# Antibody Fv substitutions against a DUF1501 domain-containing protein

A tryptophan flanked by two glycines in a loop is the most distinctive residue of this site. The target is a DUF1501 domain-containing protein from Actinomycetota, possibly a single domain of it, and the binder is an antibody Fv. All structures and binding changes described here are computed rather than measured in the lab.

Target sequence: MELRFTNELIEWRGPAPFYFIQTPADITEEIKVIAAAKTYGWGVLHTNVTINTTQWKTALIPKDGAYLVPIKNAIRLPQKLELGQRVDVRLSFDL

Starting design: VH: QVQLVQSGAEVKKPGASVKVSCKAFGYTFTDYLIHWVRQAPGQGLEWVGWIAPEYGITNYAQKFQGRVTMTRDTSISTAYMELSRLRSDDTAVYYCARGPTGRDNIIIWGQGTMVTVSS VL: DIQMTQSPSSVSASVGDRVTIACRASESIRSNLNWYQQRPGKAPQLLIYAASNLASGVPSRFSGSGSGTDFTLTINSLQPEDFATYYCQQGTGDPWTFGGGTKLEIK

Predicted starting complex, target first:
Amino acid sequence: MELRFTNELIEWRGPAPFYFIQTPADITEEIKVIAAAKTYGWGVLHTNVTINTTQWKTALIPKDGAYLVPIKNAIRLPQKLELGQRVDVRLSFDL
Amino acid sequence: QVQLVQSGAEVKKPGASVKVSCKAFGYTFTDYLIHWVRQAPGQGLEWVGWIAPEYGITNYAQKFQGRVTMTRDTSISTAYMELSRLRSDDTAVYYCARGPTGRDNIIIWGQGTMVTVSS
Amino acid sequence: DIQMTQSPSSVSASVGDRVTIACRASESIRSNLNWYQQRPGKAPQLLIYAASNLASGVPSRFSGSGSGTDFTLTINSLQPEDFATYYCQQGTGDPWTFGGGTKLEIK
């Protein structure tokens, strides 16, 4: 099962910055159905992420009624992803 | 072997703060959310919030916003919940719980920490 | 916030009885409802997830049904270890909310 969307690269500040892409409302609702079956609403949700030709595994973090897709520096920097850039994201879930 | 071990019982006066710890054993601490849920004596369960330990991202129930702070120390696999400006109706057992990830569908609960707020 | 209303608040029953516990959500939660068992002095344990699915290791005498706003936990042929408090919980998130509980006592 694959979900596709485009959204901005954003920063979440603590002592150090972290970079994420937030899921839009329609994608979030589809993810909630998967999460109900897999995490009972209590957990992060593992997924395979593809941006351009790069694919990796990560955990979606529920936040503010959406999900955050973590974009670590090992992914962000080689692809020159910049804060505020709109990025095409594909999520796939093992069923 | 997977378990969450919480700090011991606390007795506090109104207006004070309490910090409860939750140490994780037997799994990769940063891979899972840690939830905090409380239960007043003779009452039901109430969700307080969660923390994502890898990033320190938190989410608090609106009732506790402004009074609760959830933190963690990943070097010792420990989550913390601090509740400030305590009042008598904060008297409860406070549980930490590890949420599942879709690859591990078991919820693990700590043993609970009794916090008593009395004058 | 989504309010969860549980009934009855308590039930007195005998070993071998069939017990039904109801849970109502203040708005549709589809099938995002969990049931927990809590024994005295212990943390809650997951029984049912996504309205009707048994958690690992839960005996088949437990069953869940419902969708939308109205949900039911049924325990067939009660065993001595089933005397506990039962909670429903909506799993849509932000916040997670629990029903008020149903205490199941031995008659």

Numbering is sequential along each chain and follows no antibody scheme. Binder residues are marked VH or VL. In the starting model, target Trp42 lies between the two variable domains, and target Tyr40 meets CDR-H3 and VL. CDR-H2 covers a patch that includes target Phe18, Phe20 and Ile61. Each step is compared with the baseline, the best design up to that point.

## 1. VH G102S

G102S, in CDR-H3, is predicted to strengthen binding by a large margin. The glycine only grazes target Lys38, Thr39 and Val44. The serine rests against target Lys38 and Leu45, forms a backbone-to-backbone hydrogen bond with Val44 and bonds to the backbone of His46. VH Trp50 also gains contact with target Lys63. A small polar residue appears to fasten the loop to this target strand, and the substitution is carried forward.

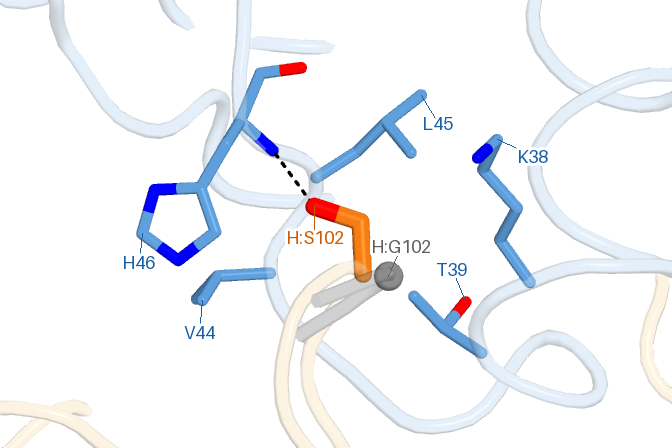
VH G102S with target Lys38, Val44, Leu45 and His46, showing the old side chain in gray, the new one in orange and target residues in blue. Dashes in these pictures mark polar contacts in a single prediction; only those that persist from model to model count as bonds in the text.

## 2. VL W96S

W96S, in CDR-L3, leaves predicted binding about the same. The tryptophan lies against target Gly41 and Trp42 and hydrogen-bonds to the Gly41 backbone, whereas the serine bonds to Trp42. Elsewhere, VH Val37 gains contact with target Trp42, while VH Trp50 loses its packing against target Ile61 and Lys63. The new interactions may offset the lost ones. The baseline keeps VL Trp96.

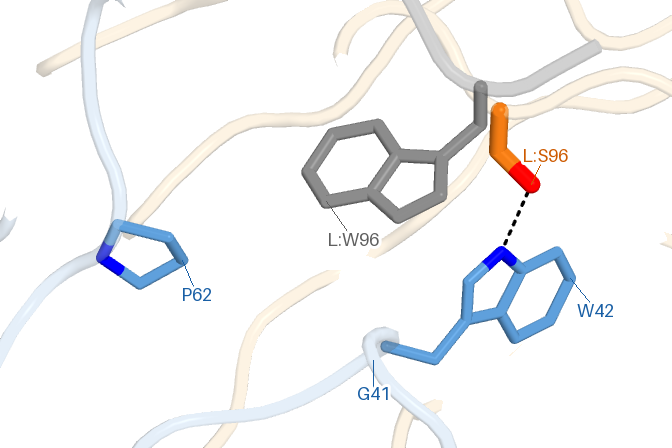
VL W96S beside target Gly41, Trp42 and Pro62.

## 3. VH A52K

With A52K in CDR-H2, the design ranks far lower. The alanine scarcely reaches target Ile61, while the lysine presses against both Ile61 and Val44. New contacts form elsewhere with target Tyr40 and Gly41, but VH Leu33 loses target Pro62. Placing a long, charged side chain against hydrophobic residues probably costs more than the added packing returns. VH Ala52 stays.

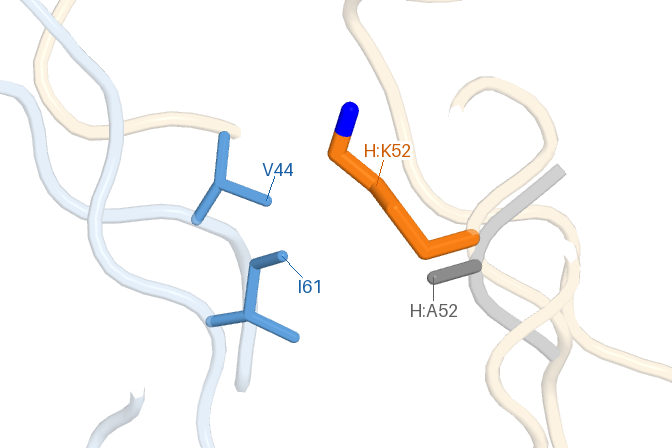
VH A52K with target Val44 and Ile61.

## 4. VH S102D

S102D, in CDR-H3, comes out behind in the prediction. The aspartate keeps the serine's interactions with target Lys38, Val44, Leu45 and His46, and adds packing and a hydrogen bond to His46. The contacts therefore do not explain the loss. One possibility is that stripping water from a carboxylate costs more here than stripping it from a neutral hydroxyl. VH Ser102 is retained.

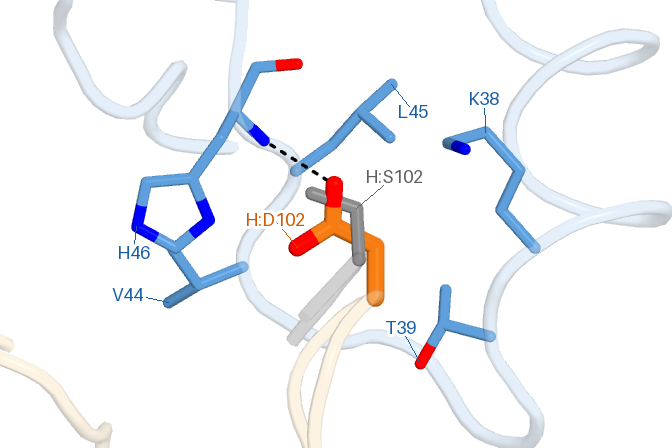
VH S102D alongside target Lys38, Val44, Leu45 and His46.

## 5. VH L33M

The CDR-H1 substitution L33M gives a predicted loss. Leucine contacts target Gly43, Val44 and Pro62, and methionine keeps Gly43 and Pro62 but gives up Val44. Both side chains are hydrophobic, so shape is the likely difference: branched leucine seems to fill this space better than the more flexible, unbranched methionine. The baseline is unchanged.

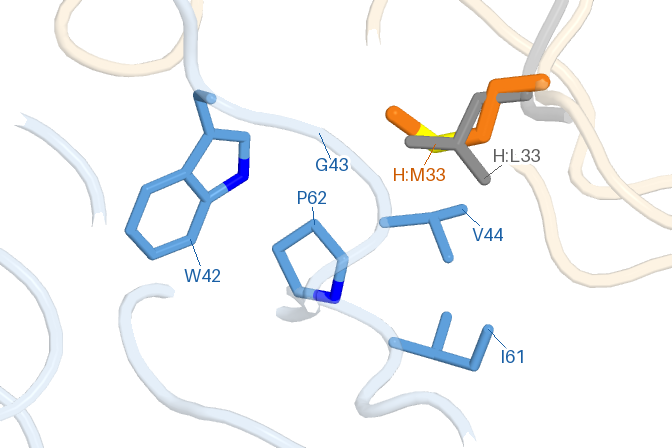
VH L33M near target Gly43, Val44 and Pro62.

## 6. VH D31W

The variant carrying D31W in CDR-H1 is expected to be a much weaker binder. Aspartate and tryptophan each make only glancing contact with target Val44, so the interface offers no clear explanation. A large aromatic group with little to pack against might disturb the loop, but this is conjecture. VH Asp31 remains.

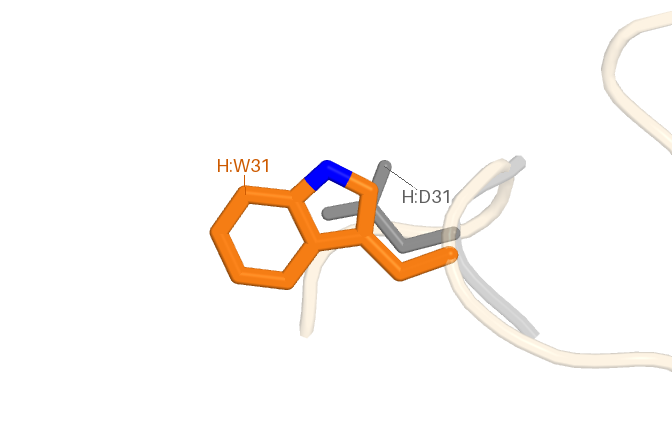
VH D31W, with no target residue close enough to be drawn.

## 7. VH I57L

I57L, in CDR-H2, comes out ahead in the prediction. Isoleucine sits against target Trp12, Phe20 and Lys63, and leucine keeps these while also reaching Ile61. In CDR-H3, a backbone interaction appears between VH Pro100 and target Val44. Moving the branch point outward along the side chain probably improves the fit to this largely hydrophobic patch without adding bulk. VH Leu57 joins the baseline.

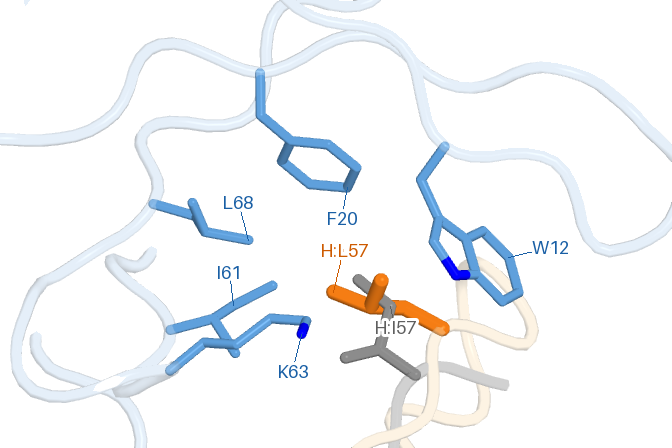
VH I57L among target Trp12, Phe20, Ile61 and Lys63.

## 8. VL D94S

D94S, in CDR-L3, yields a predicted gain. In the baseline, the aspartate hydrogen-bonds to the backbone of target Asp64, which puts two negative charges close together. The serine only brushes target Asp64 and Gly65, and VH Asn59 now forms a hydrogen bond to that target aspartate. Relief of the repulsion, together with the new bond, plausibly outweighs the bond given up. The substitution is carried forward.

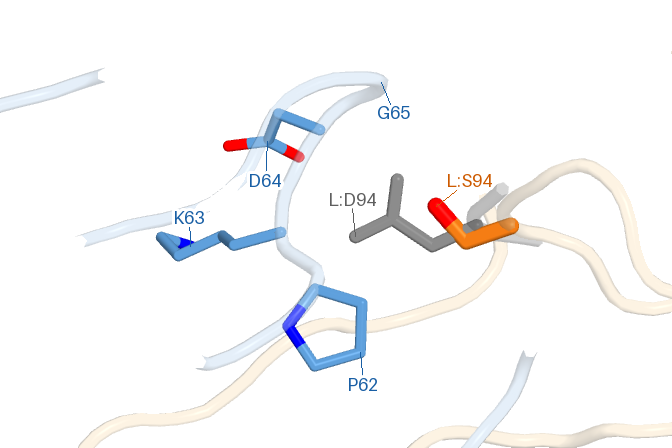
VL D94S beside target Pro62, Lys63, Asp64 and Gly65.

## 9. VH P100D

P100D, in CDR-H3, is predicted to weaken binding. The proline lies along target Thr39, Tyr40, Trp42 and Gly43, with a backbone interaction at Val44. The aspartate hydrogen-bonds to the backbones of target Tyr40, Trp42 and Gly43 but packs only against Tyr40.

The surroundings shift too. Target Trp42 gains VL Tyr36, Gln89 and Phe98 as partners and loses VH Trp47, while VH Ser102 loses packing with target Lys38 and a hydrogen bond to His46. Proline's rigid, nonpolar ring seems to suit this loop better than a charged group does, and the baseline keeps it.

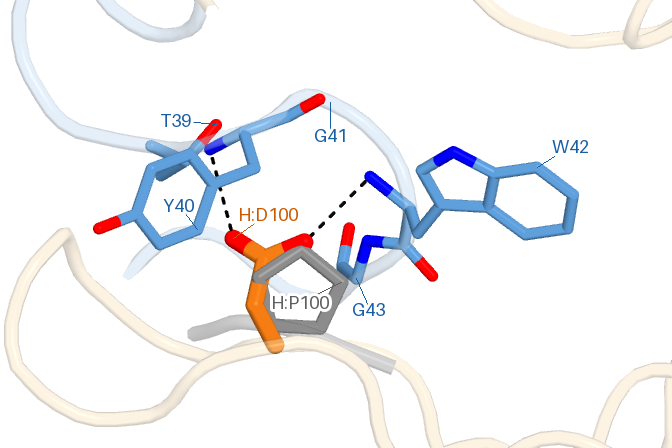
VH P100D with target Thr39, Tyr40, Gly41, Trp42 and Gly43.

## 10. VH Y55V

With Y55V in CDR-H2, the design ranks about level with the baseline. The tyrosine spans target Phe18, Phe20, Ile61 and Pro70, whereas the valine reaches only Phe18. Separately, VL Arg30 gains a hydrogen bond to the backbone of target Glu29. The ring's broad coverage may contribute less than it appears to, or the new bond may compensate. The valine is not adopted.

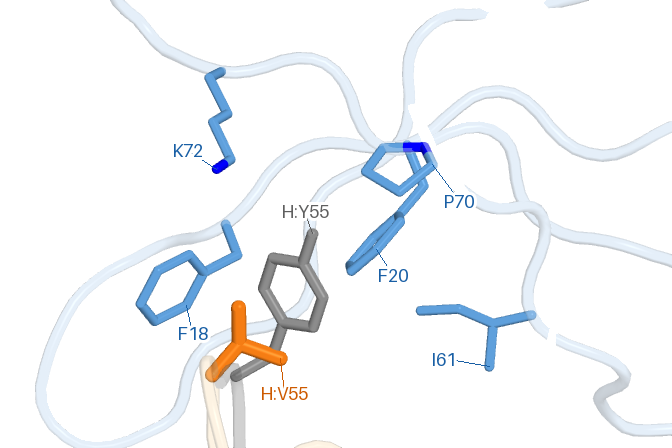
VH Y55V near target Phe18, Phe20, Ile61 and Pro70.

## 11. VL G91S

G91S, in CDR-L3, makes no appreciable difference to predicted binding. Glycine and serine both sit at the margin of target Tyr40 and Gly41, and in the variant VH Ser102 loses its packing against target Lys38. The added hydroxyl finds no hydrogen-bond partner on the target, which may be why it brings no benefit. VL Gly91 stays.

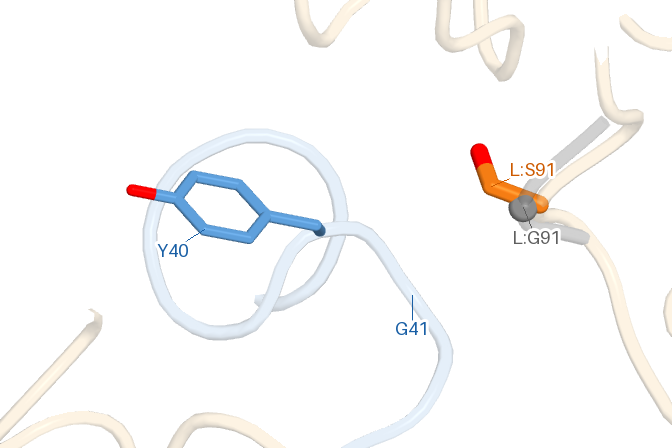
VL G91S next to target Tyr40 and Gly41.

## 12. VH L57Y

L57Y, in CDR-H2, produces a large predicted loss. In the current baseline, leucine contacts target Trp12, Ile61 and Lys63. Tyrosine keeps Trp12 and Lys63 and adds Phe20 and Leu68, but loses Ile61. Farther away, VH Val37 loses contact with target Trp42, and VL Trp96 no longer packs against target Gly41. The ring may be too bulky to let the Fv settle as before. Of the residues tried here, only leucine packs against target Ile61, and it is retained.

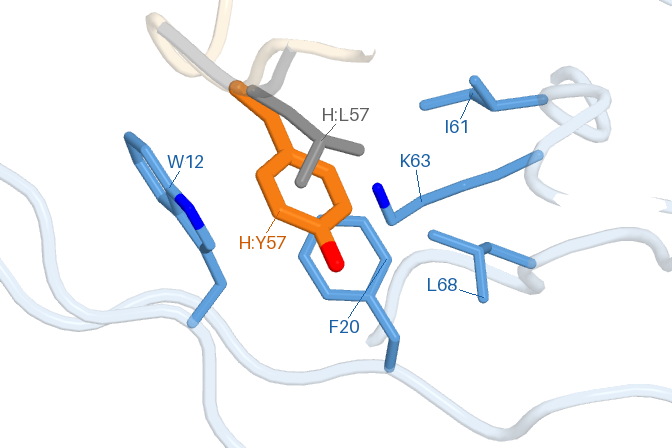
VH L57Y among target Trp12, Phe20, Ile61, Lys63 and Leu68.

## 13. VH I107V

The CDR-H3 substitution I107V comes out about even in the prediction. Like isoleucine, valine contacts target Tyr40 and Trp42. That tryptophan loses its packing with VH Val37, Trp47 and Trp109 and gains a hydrogen bond to VL Tyr36. This suggests that it can trade partners between the domains at little cost. The baseline keeps VH Ile107.

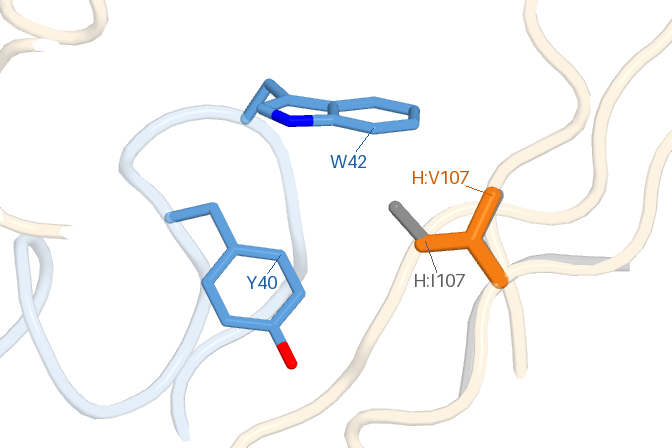
VH I107V with target Tyr40 and Trp42.

## 14. VH N105D

The variant with N105D in CDR-H3 ranks lower. The asparagine packs against target Tyr40 and hydrogen-bonds to it through both backbone and side chain, while the aspartate keeps only the backbone bond. VH Ser102 and Arg103 gain backbone bonds to the target, but VH Pro100 loses target Thr39 and Trp42, and VH Trp47 also loses Trp42. An amide can donate a hydrogen bond where a carboxylate cannot, which may account for the difference. VH Asn105 remains.

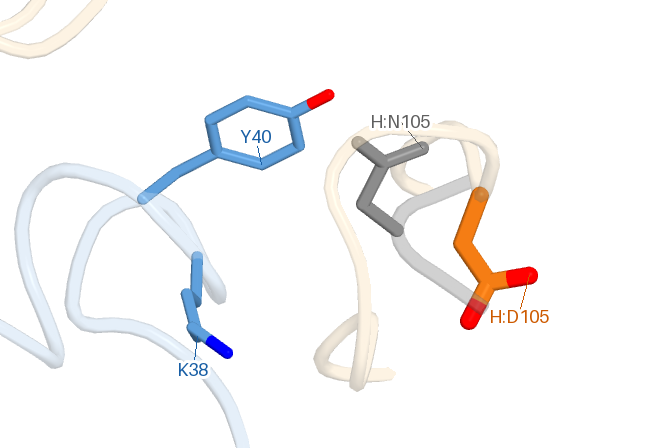
VH N105D beside target Lys38 and Tyr40.

## 15. VH Y55L

Y55L, in CDR-H2, leaves predicted binding essentially unchanged. Leucine keeps the tyrosine's contacts with target Phe18 and Phe20 but not those with Ile61 and Pro70. Target His46 also loses packing with VH Thr101 and a hydrogen bond with VH Ser102. Together with the valine result, this suggests that the position does not require an aromatic ring. VH Tyr55 stays in the baseline.

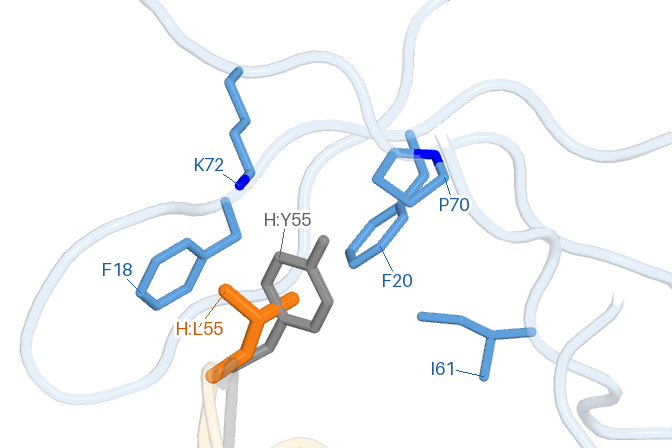
VH Y55L near target Phe18, Phe20, Ile61 and Pro70.

## The highest-ranked design

The best design of the series carries VH G102S + VH I57L + VL D94S. It is expected to be a much stronger binder than the starting design, and its interface is modelled with confidence.

Final design: VH: QVQLVQSGAEVKKPGASVKVSCKAFGYTFTDYLIHWVRQAPGQGLEWVGWIAPEYGLTNYAQKFQGRVTMTRDTSISTAYMELSRLRSDDTAVYYCARGPTSRDNIIIWGQGTMVTVSS VL: DIQMTQSPSSVSASVGDRVTIACRASESIRSNLNWYQQRPGKAPQLLIYAASNLASGVPSRFSGSGSGTDFTLTINSLQPEDFATYYCQQGTGSPWTFGGGTKLEIK

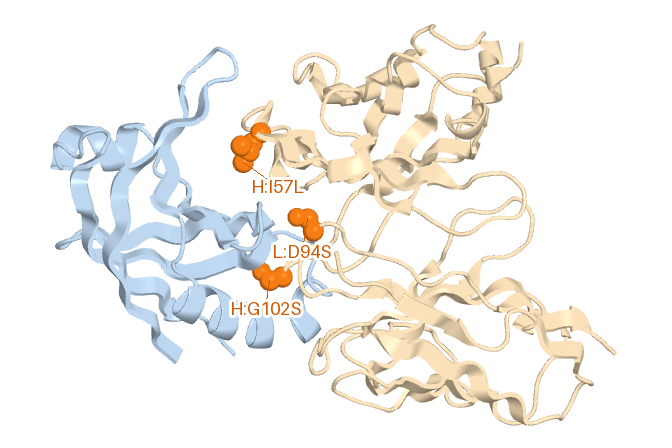
The whole final complex, with the target in pale blue, the binder in pale orange and the side chains that differ from the start as orange spheres.

## What this target wants from a binder

The modelled interface centres on target Tyr40 and Trp42. VH His35, Val37, Trp47, Pro100, Ile107 and Trp109 surround the tryptophan together with VL Trp96, while the tyrosine lies between CDR-H3 and VL Leu46 and Tyr49. Around this loop, the predictions favor proline at VH 100 and a neutral amide at VH 105. Along the target strand from Val44 to His46, they favor a small, uncharged hydrogen-bonding residue, serine, at VH 102.

On the hydrophobic surface around target Ile61 and Pro62, the predictions favor leucine at VH 33 and VH 57 and the small alanine at VH 52. Near target Asp64, they prefer neutral serine to an acid at VL 94. VH Glu54 forms a salt bridge with target Lys72 in both the starting and final models, although no step tests it. There is latitude at VH 55 and VH 107, which tolerate smaller aliphatic side chains, and at VL 91 and VL 96, which each tolerate serine.

The predictions argue against aspartate at VH 100, 102 or 105, lysine at VH 52, methionine at VH 33, and large aromatic residues at VH 31 or 57. Several of these add contacts and still rank lower, so the favored side chain is one whose size, shape and charge match the local surface.